# Shaping a minibinder against the short-chain dehydrogenase/reductase FabG

Target, a FabG sequence from environmental samples: MFVGFCSLLQEIKINDNGYIFLISSNVIKEPNAKLIISSAYRSAFSSVFKILSKEFAKRQISCINIAPGPINTDRTKELIDDVDAFTKTLPMKRLGKPQEIGDFVKSIVEHDIKYLSGAVINFDGANSNFVY

Starting binder, 93 residues: GSSSSYRVYVATISAGGEEFRLIFIQKKSPDDDDDDDDEDEKSQVKAVLRLFASALREFLAAIEDDDDDDDEEIEILKSPIRRLISALEKLSN

The site combined an exposed strand edge with a neighboring helix. The binder's second strand paired with the target backbone from Tyr19 to Ser25, while its two helices covered the target surface from Ala40 to Leu52. All structures here were modeled, so every effect on binding is a prediction and not a measurement. Mutations always refer to the binder, and each step was compared with the working design, the best one up to that point.

## The paired strand and the helical face

The first step was Y6R/Y9L/F20N. Tyr6 had touched target Val109, Tyr9 had no steady partner, and Phe20 had lain among target Leu22, Ser24, Tyr41, Arg42 and Phe45. The variant ranked lower. Arg6 still reached Val109, but Asn20 kept only Ser24 and Phe45. A small amide probably filled this largely nonpolar pocket poorly, although the mutations were not tested separately.

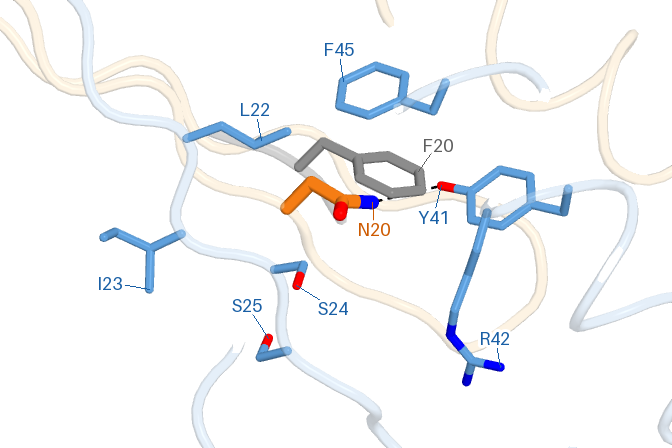
F20N beside target Leu22, Tyr41, Arg42 and Phe45, with the old side chain in gray, the new one in orange and target residues in blue. Dashes in these pictures mark polar contacts in a single prediction; the text follows the consensus of the predictions, so the two can differ.

A55I/F59M altered the first helix, where Ala55 had touched target Val48 and Phe59 had made no lasting contact. The calculation favored the pair, which became the working design. Ile55 reached target Phe5, Ile51 and Leu52 as well as Val48, and Met59 also met Val48. Fuller coverage of this hydrophobic patch was the likely benefit.

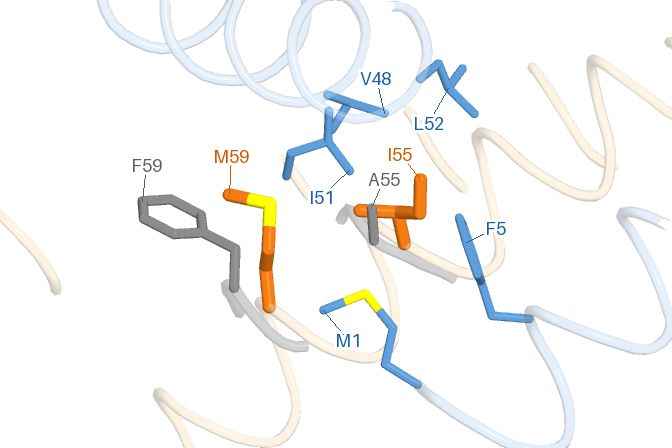
A55I/F59M with target Phe5, Val48, Ile51 and Leu52.

In A47Q/L84M, Ala47 had grazed target Glu11 and Ile12, and Leu84 had rested against target Tyr41 and Phe45. The design ranked far lower. Gln47 found no steady partner, and the binder shifted on the target. Met84 kept both aromatic neighbors, so the local contacts offered little explanation.

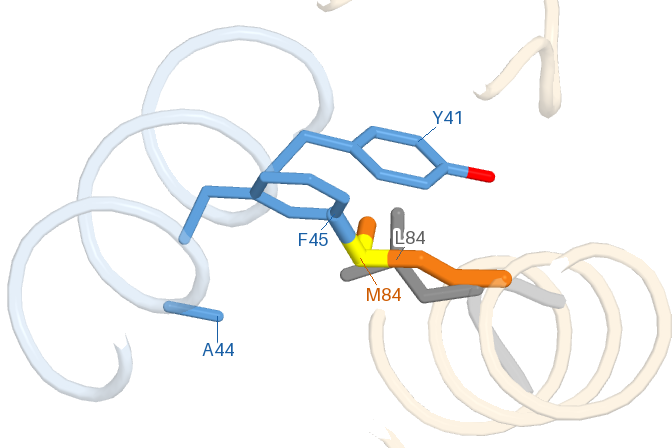
L84M near target Tyr41, Ala44 and Phe45.

S3L/D40R/P80A replaced two residues without stable contacts, along with Pro80, which had touched target Ala40 and Tyr41. These mutations were predicted to strengthen binding and were carried forward. Leu3 settled against target Lys106 and Val109, binder Ser2 gained a backbone hydrogen bond to target Glu110, and Arg40 remained unengaged. Ala80 preserved the proline's contacts. The new nonpolar contact may have helped, as may removing a proline from a helix.

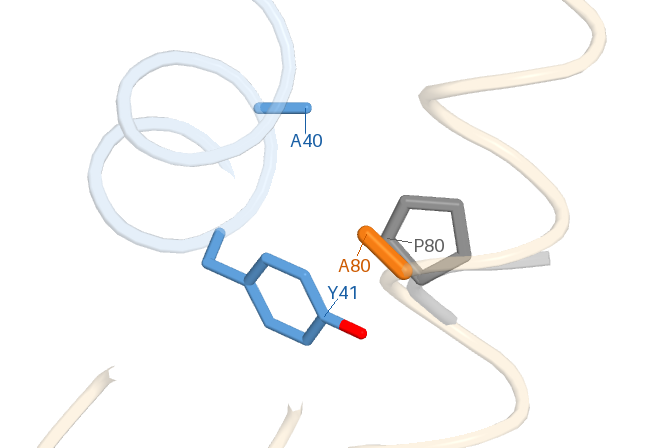
P80A beside target Ala40 and Tyr41.

F20L/I23L returned to the Phe20 pocket and also changed Ile23, which had paired with the backbone of target Phe21 and touched target Ile23. The calculation disfavored it. Leu23 preserved both interactions, whereas Leu20, like asparagine before it, retained only target Ser24 and Phe45. Hydrophobicity alone apparently could not replace the broad ring.

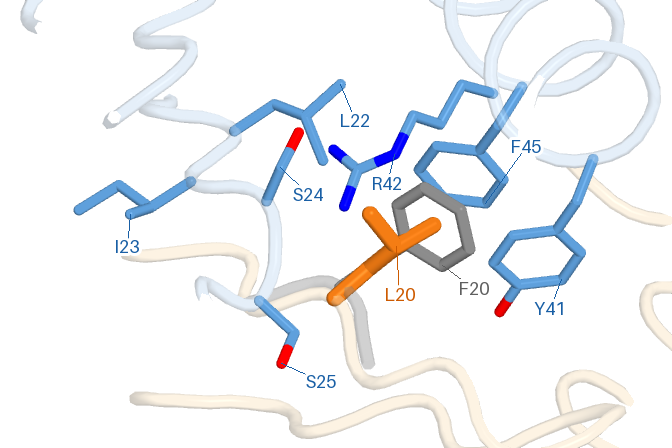
F20L among target Leu22, Ser24, Tyr41, Arg42 and Phe45.

## The polar rim and the flanking contacts

E18N/F52W/I76W came next. Glu18 had formed a hydrogen bond with target Ser38 and a salt bridge with Arg42, besides touching Tyr41. Phe52 had contacted target Phe45, Val48, Phe49 and Leu52, and Ile76 had met target Ile37. Predicted binding weakened sharply. Both tryptophans kept the existing partners without adding any, while Asn18 bonded to Ser38 but lost Tyr41 and Arg42. Either the shorter reach or the added bulk could have been responsible.

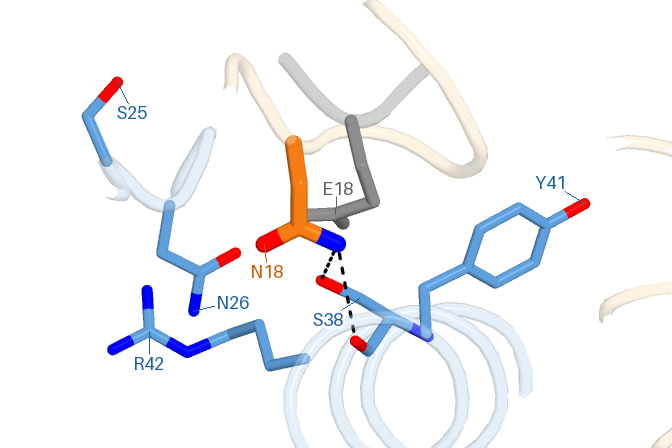
E18N near target Ser38, Tyr41 and Arg42.

Y6K/Q26N/L56N changed the residues that had touched target Val109, bonded to the backbone of target Asn15, and contacted target Ala44 and Val48, respectively. It ranked far lower. The model could not place the binder reliably, so no new contacts could be read. Putting a polar asparagine against a nonpolar surface was one plausible cause.

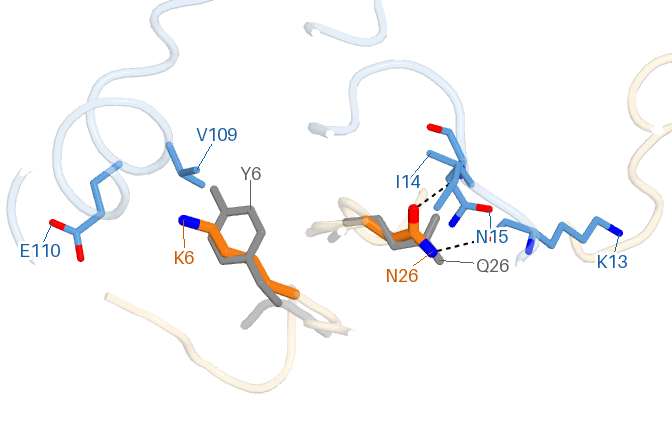
Q26N and Y6K with target Ile14, Asn15, Val109 and Glu110.

E18N/L84K changed both residues of a pair that shared target Tyr41, with Glu18 also engaging Ser38 and Arg42, and Leu84 engaging Phe45. This combination was strongly disfavored. Asn18 touched only Tyr41. Lys84 still lay against both rings, where its charge may have been costly to shield from water.

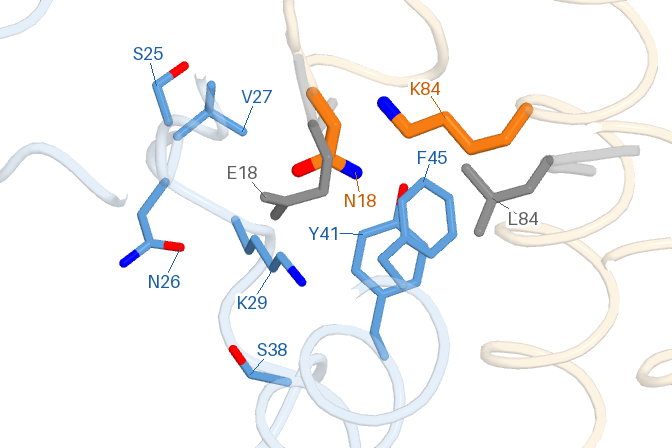
E18N/L84K with target Ser38, Tyr41 and Phe45.

E18M/K27Q replaced the salt-bridging Glu18 and also Lys27, which had made a backbone hydrogen bond with target Asn15. The ranking was essentially unchanged, and the working design was kept. Gln27 only brushed Asn15, while Met18 lay along target Ser25, Asn26 and Ser38. The salt bridge therefore seemed dispensable when a long side chain supplied other contacts.

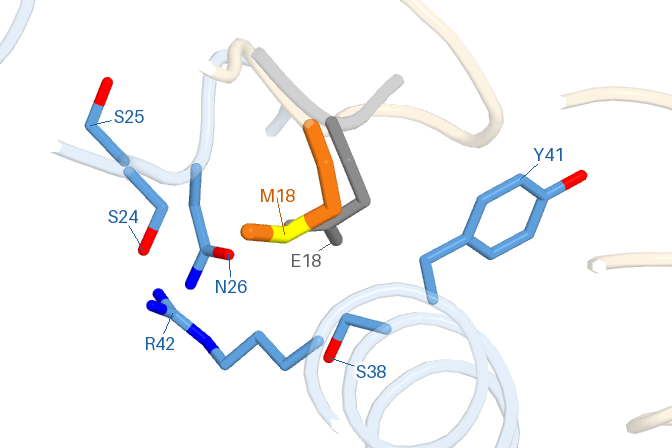
E18M beside target Ser25, Asn26, Ser38 and Arg42.

## The strand edge and its neighbors

In R21K/F24L/F52Y, Arg21 had paired with the backbone of target Ile23, Phe24 had touched target Ile20, and Phe52 had occupied the patch around target Val48. The calculation showed no clear preference, so nothing was adopted. Lys21 maintained the pairing, as expected for a main-chain interaction, and Leu24 touched target Ile14 instead. Tyr52 kept its neighbors and added a hydrogen bond to the backbone of target Phe45, with no evident net gain.

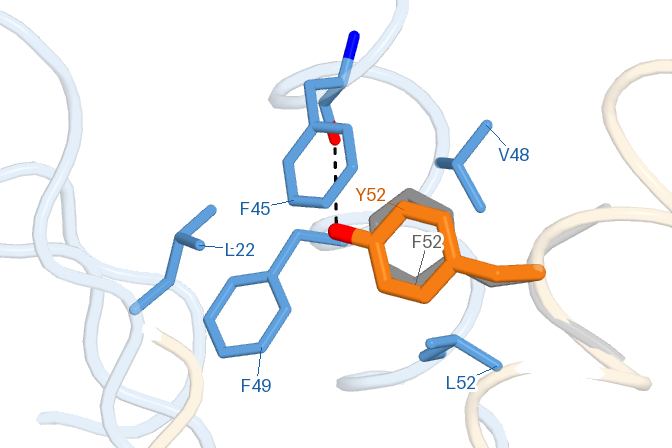
F52Y with target Phe45, Val48, Phe49 and Leu52.

G1M/F24E/A80Q altered Gly1, loosely adjacent to target Lys106 and Glu110, together with Phe24 at target Ile20 and Ala80 at target Ala40 and Tyr41. The variant fell far down the ranking. The binder moved, Met1 had no stable partner, and Glu24 made only glancing contact with Tyr19 and Ile20. Gln80 hydrogen-bonded to Tyr41 but left Ala40. A carboxylate probably suited the nonpolar surroundings of position 24 poorly.

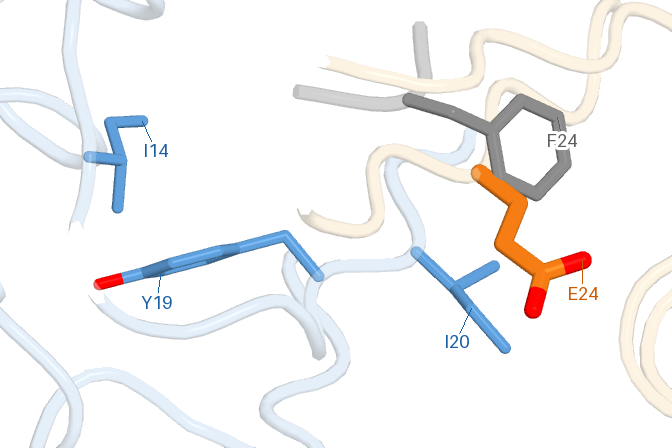
F24E near target Ile14, Tyr19 and Ile20.

Y6R/A47Q/E58R replaced Tyr6 at target Val109, Ala47 near target Glu11 and Ile12, and Glu58 at target Met1. It was predicted to weaken binding. Arg6 kept Val109 and bonded to the backbone of target Asn17, but neither Gln47 nor Arg58 engaged steadily. Losing the Met1 contact and the bond from binder Ser2 to target Glu110 may have outweighed that addition.

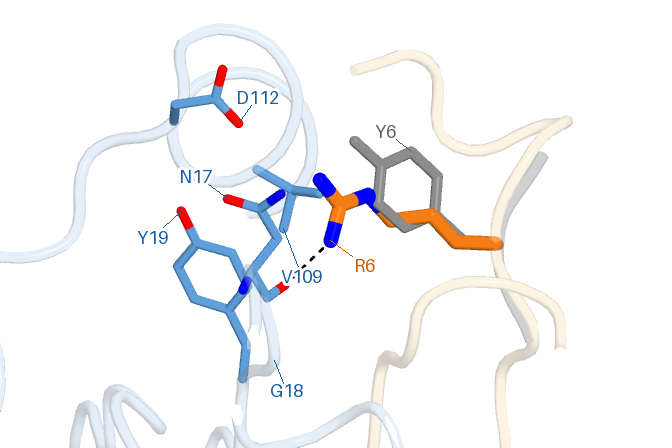
Y6R beside target Asn17, Tyr19 and Val109.

E18G/F24Y removed the side chain facing target Ser38, Tyr41 and Arg42, and added a hydroxyl to the ring at target Ile20. The calculation strongly disfavored the result. Tyr24 touched both Ile14 and Ile20, but Gly18 held no lasting contact. Glycine was the likelier culprit, since it offered no replacement surface and could have loosened the strand.

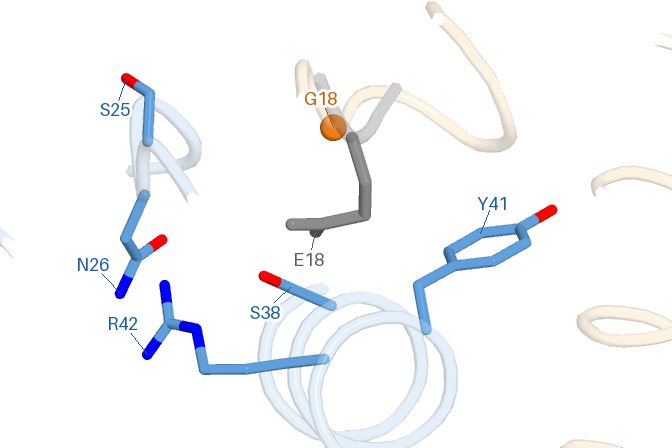
E18G with target Ser25, Ser38, Tyr41 and Arg42.

## The target helix and the loop around Lys13

F20M/L56V/A80W changed the pocket residue Phe20, Leu56 at target Ala44 and Val48, and Ala80 at target Ala40 and Tyr41. It ranked much lower. Met20 missed target Leu22 and Arg42, Val56 lost Ala44, and Trp80 exchanged Ala40 for Ile37. As with glutamine, a larger residue at position 80 may have disturbed the close approach of the helices.

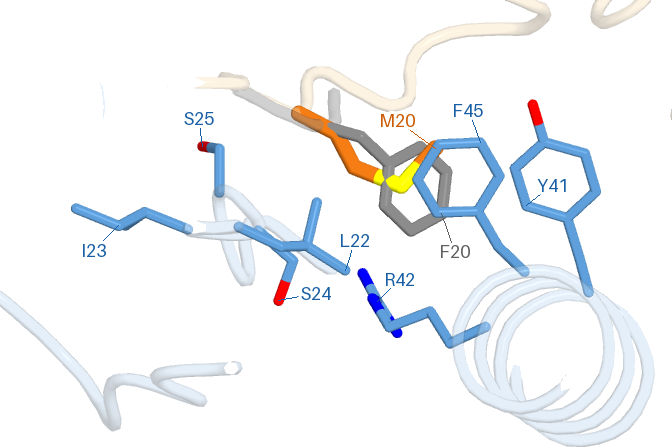
F20M among target Leu22, Ser24, Tyr41, Arg42 and Phe45.

Q44G/A47Q/F52M altered the first helix. Gln44 had touched target Lys13 and bonded to its backbone, Ala47 had skimmed target Glu11 and Ile12, and Phe52 had sat in the Val48 patch. The design ranked higher and became the working design. Gln47 now contacted Ile12 and took over the bond to Lys13, while binder Arg40 touched Lys13 and hydrogen-bonded to target Asn15. Met52 kept all its former neighbors except Phe49. Gln47 had found no partner while Gln44 was present, so glycine may have made room for it, though no variant isolated this effect.

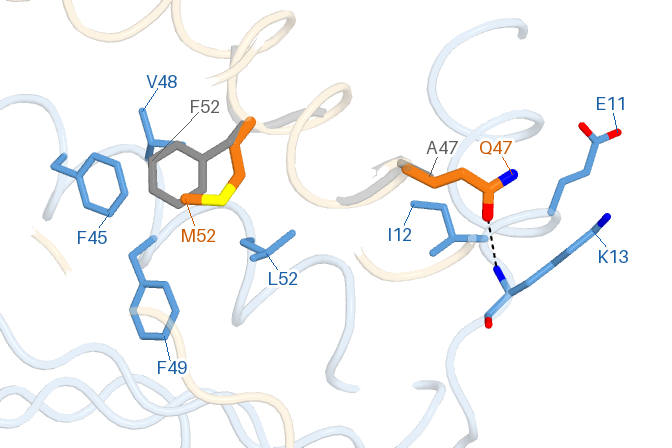
F52M and A47Q with target Ile12, Lys13, Phe45, Val48 and Leu52.

G1Y/E18S/L84W replaced Gly1 near target Glu110, Glu18 at target Ser38, Tyr41 and Arg42, and Leu84 at target Tyr41 and Phe45. A large loss of binding was predicted. Tyr1 and Ser18 made only faint contacts. Trp84 bonded to the backbone of Tyr41, but binder Ile13, Ala15 and Leu22 lost their contacts with the two target rings. Serine was probably too short, and tryptophan may have crowded its neighbors.

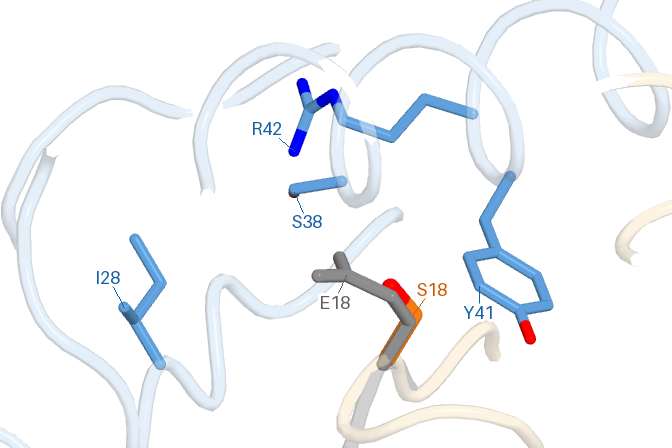
E18S near target Ser38, Tyr41 and Arg42.

## What the target asks of a binder

The best design combined A55I/F59M, S3L/D40R/P80A and Q44G/A47Q/F52M. It ranked far above the starting binder, and its interface was predicted with confidence.

Final binder: GSLSSYRVYVATISAGGEEFRLIFIQKKSPDDDDDDDDEREKSGVKQVLRLMASILREMLAAIEDDDDDDDEEIEILKSAIRRLISALEKLSN

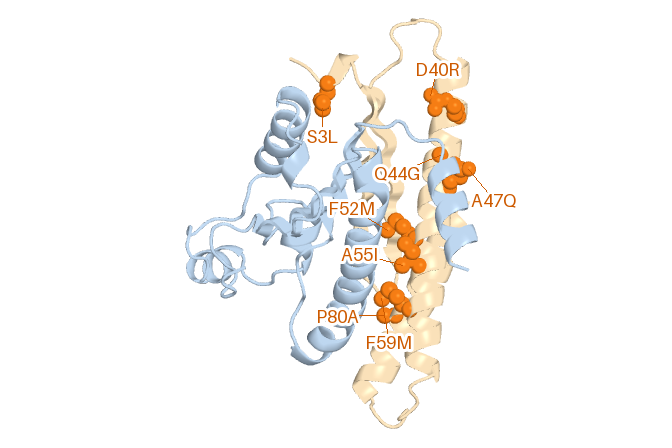
The final complex, with the target in pale blue, the binder in pale orange and side chains that differ from the start as orange spheres.

The predictions favored backbone pairing through binder positions 19, 21, 23 and 25, with phenylalanine at 20 filling the pocket beside target Tyr41 and Phase-matched nonpolar partners around it. In particular, leucine at 84 and a compact alanine at 80 suited target Tyr41, while Met52, Ile55 and Leu56 on the binder covered target Val48. Position 18 appeared to need a long side chain, either glutamate or methionine, and position 24 a nonpolar one. At the edges, the favored design placed Leu3 against target Val109 and used Arg40 and Gln47, alongside Gly44, to hydrogen-bond to the target's Lys13–Asn15 loop.

The calculation disfavored variants with smaller or nonaromatic residues at 20, short ones at 18, bulky ones at 80, or charged or polar groups at 24, 56 and 84 facing nonpolar surface. Even methionine and tryptophan at 84 appeared only in much lower-ranked designs. Because mutations came in groups, these preferences are inferences, but added hydrogen bonds seldom coincided with better predicted binding when nonpolar contacts were lost.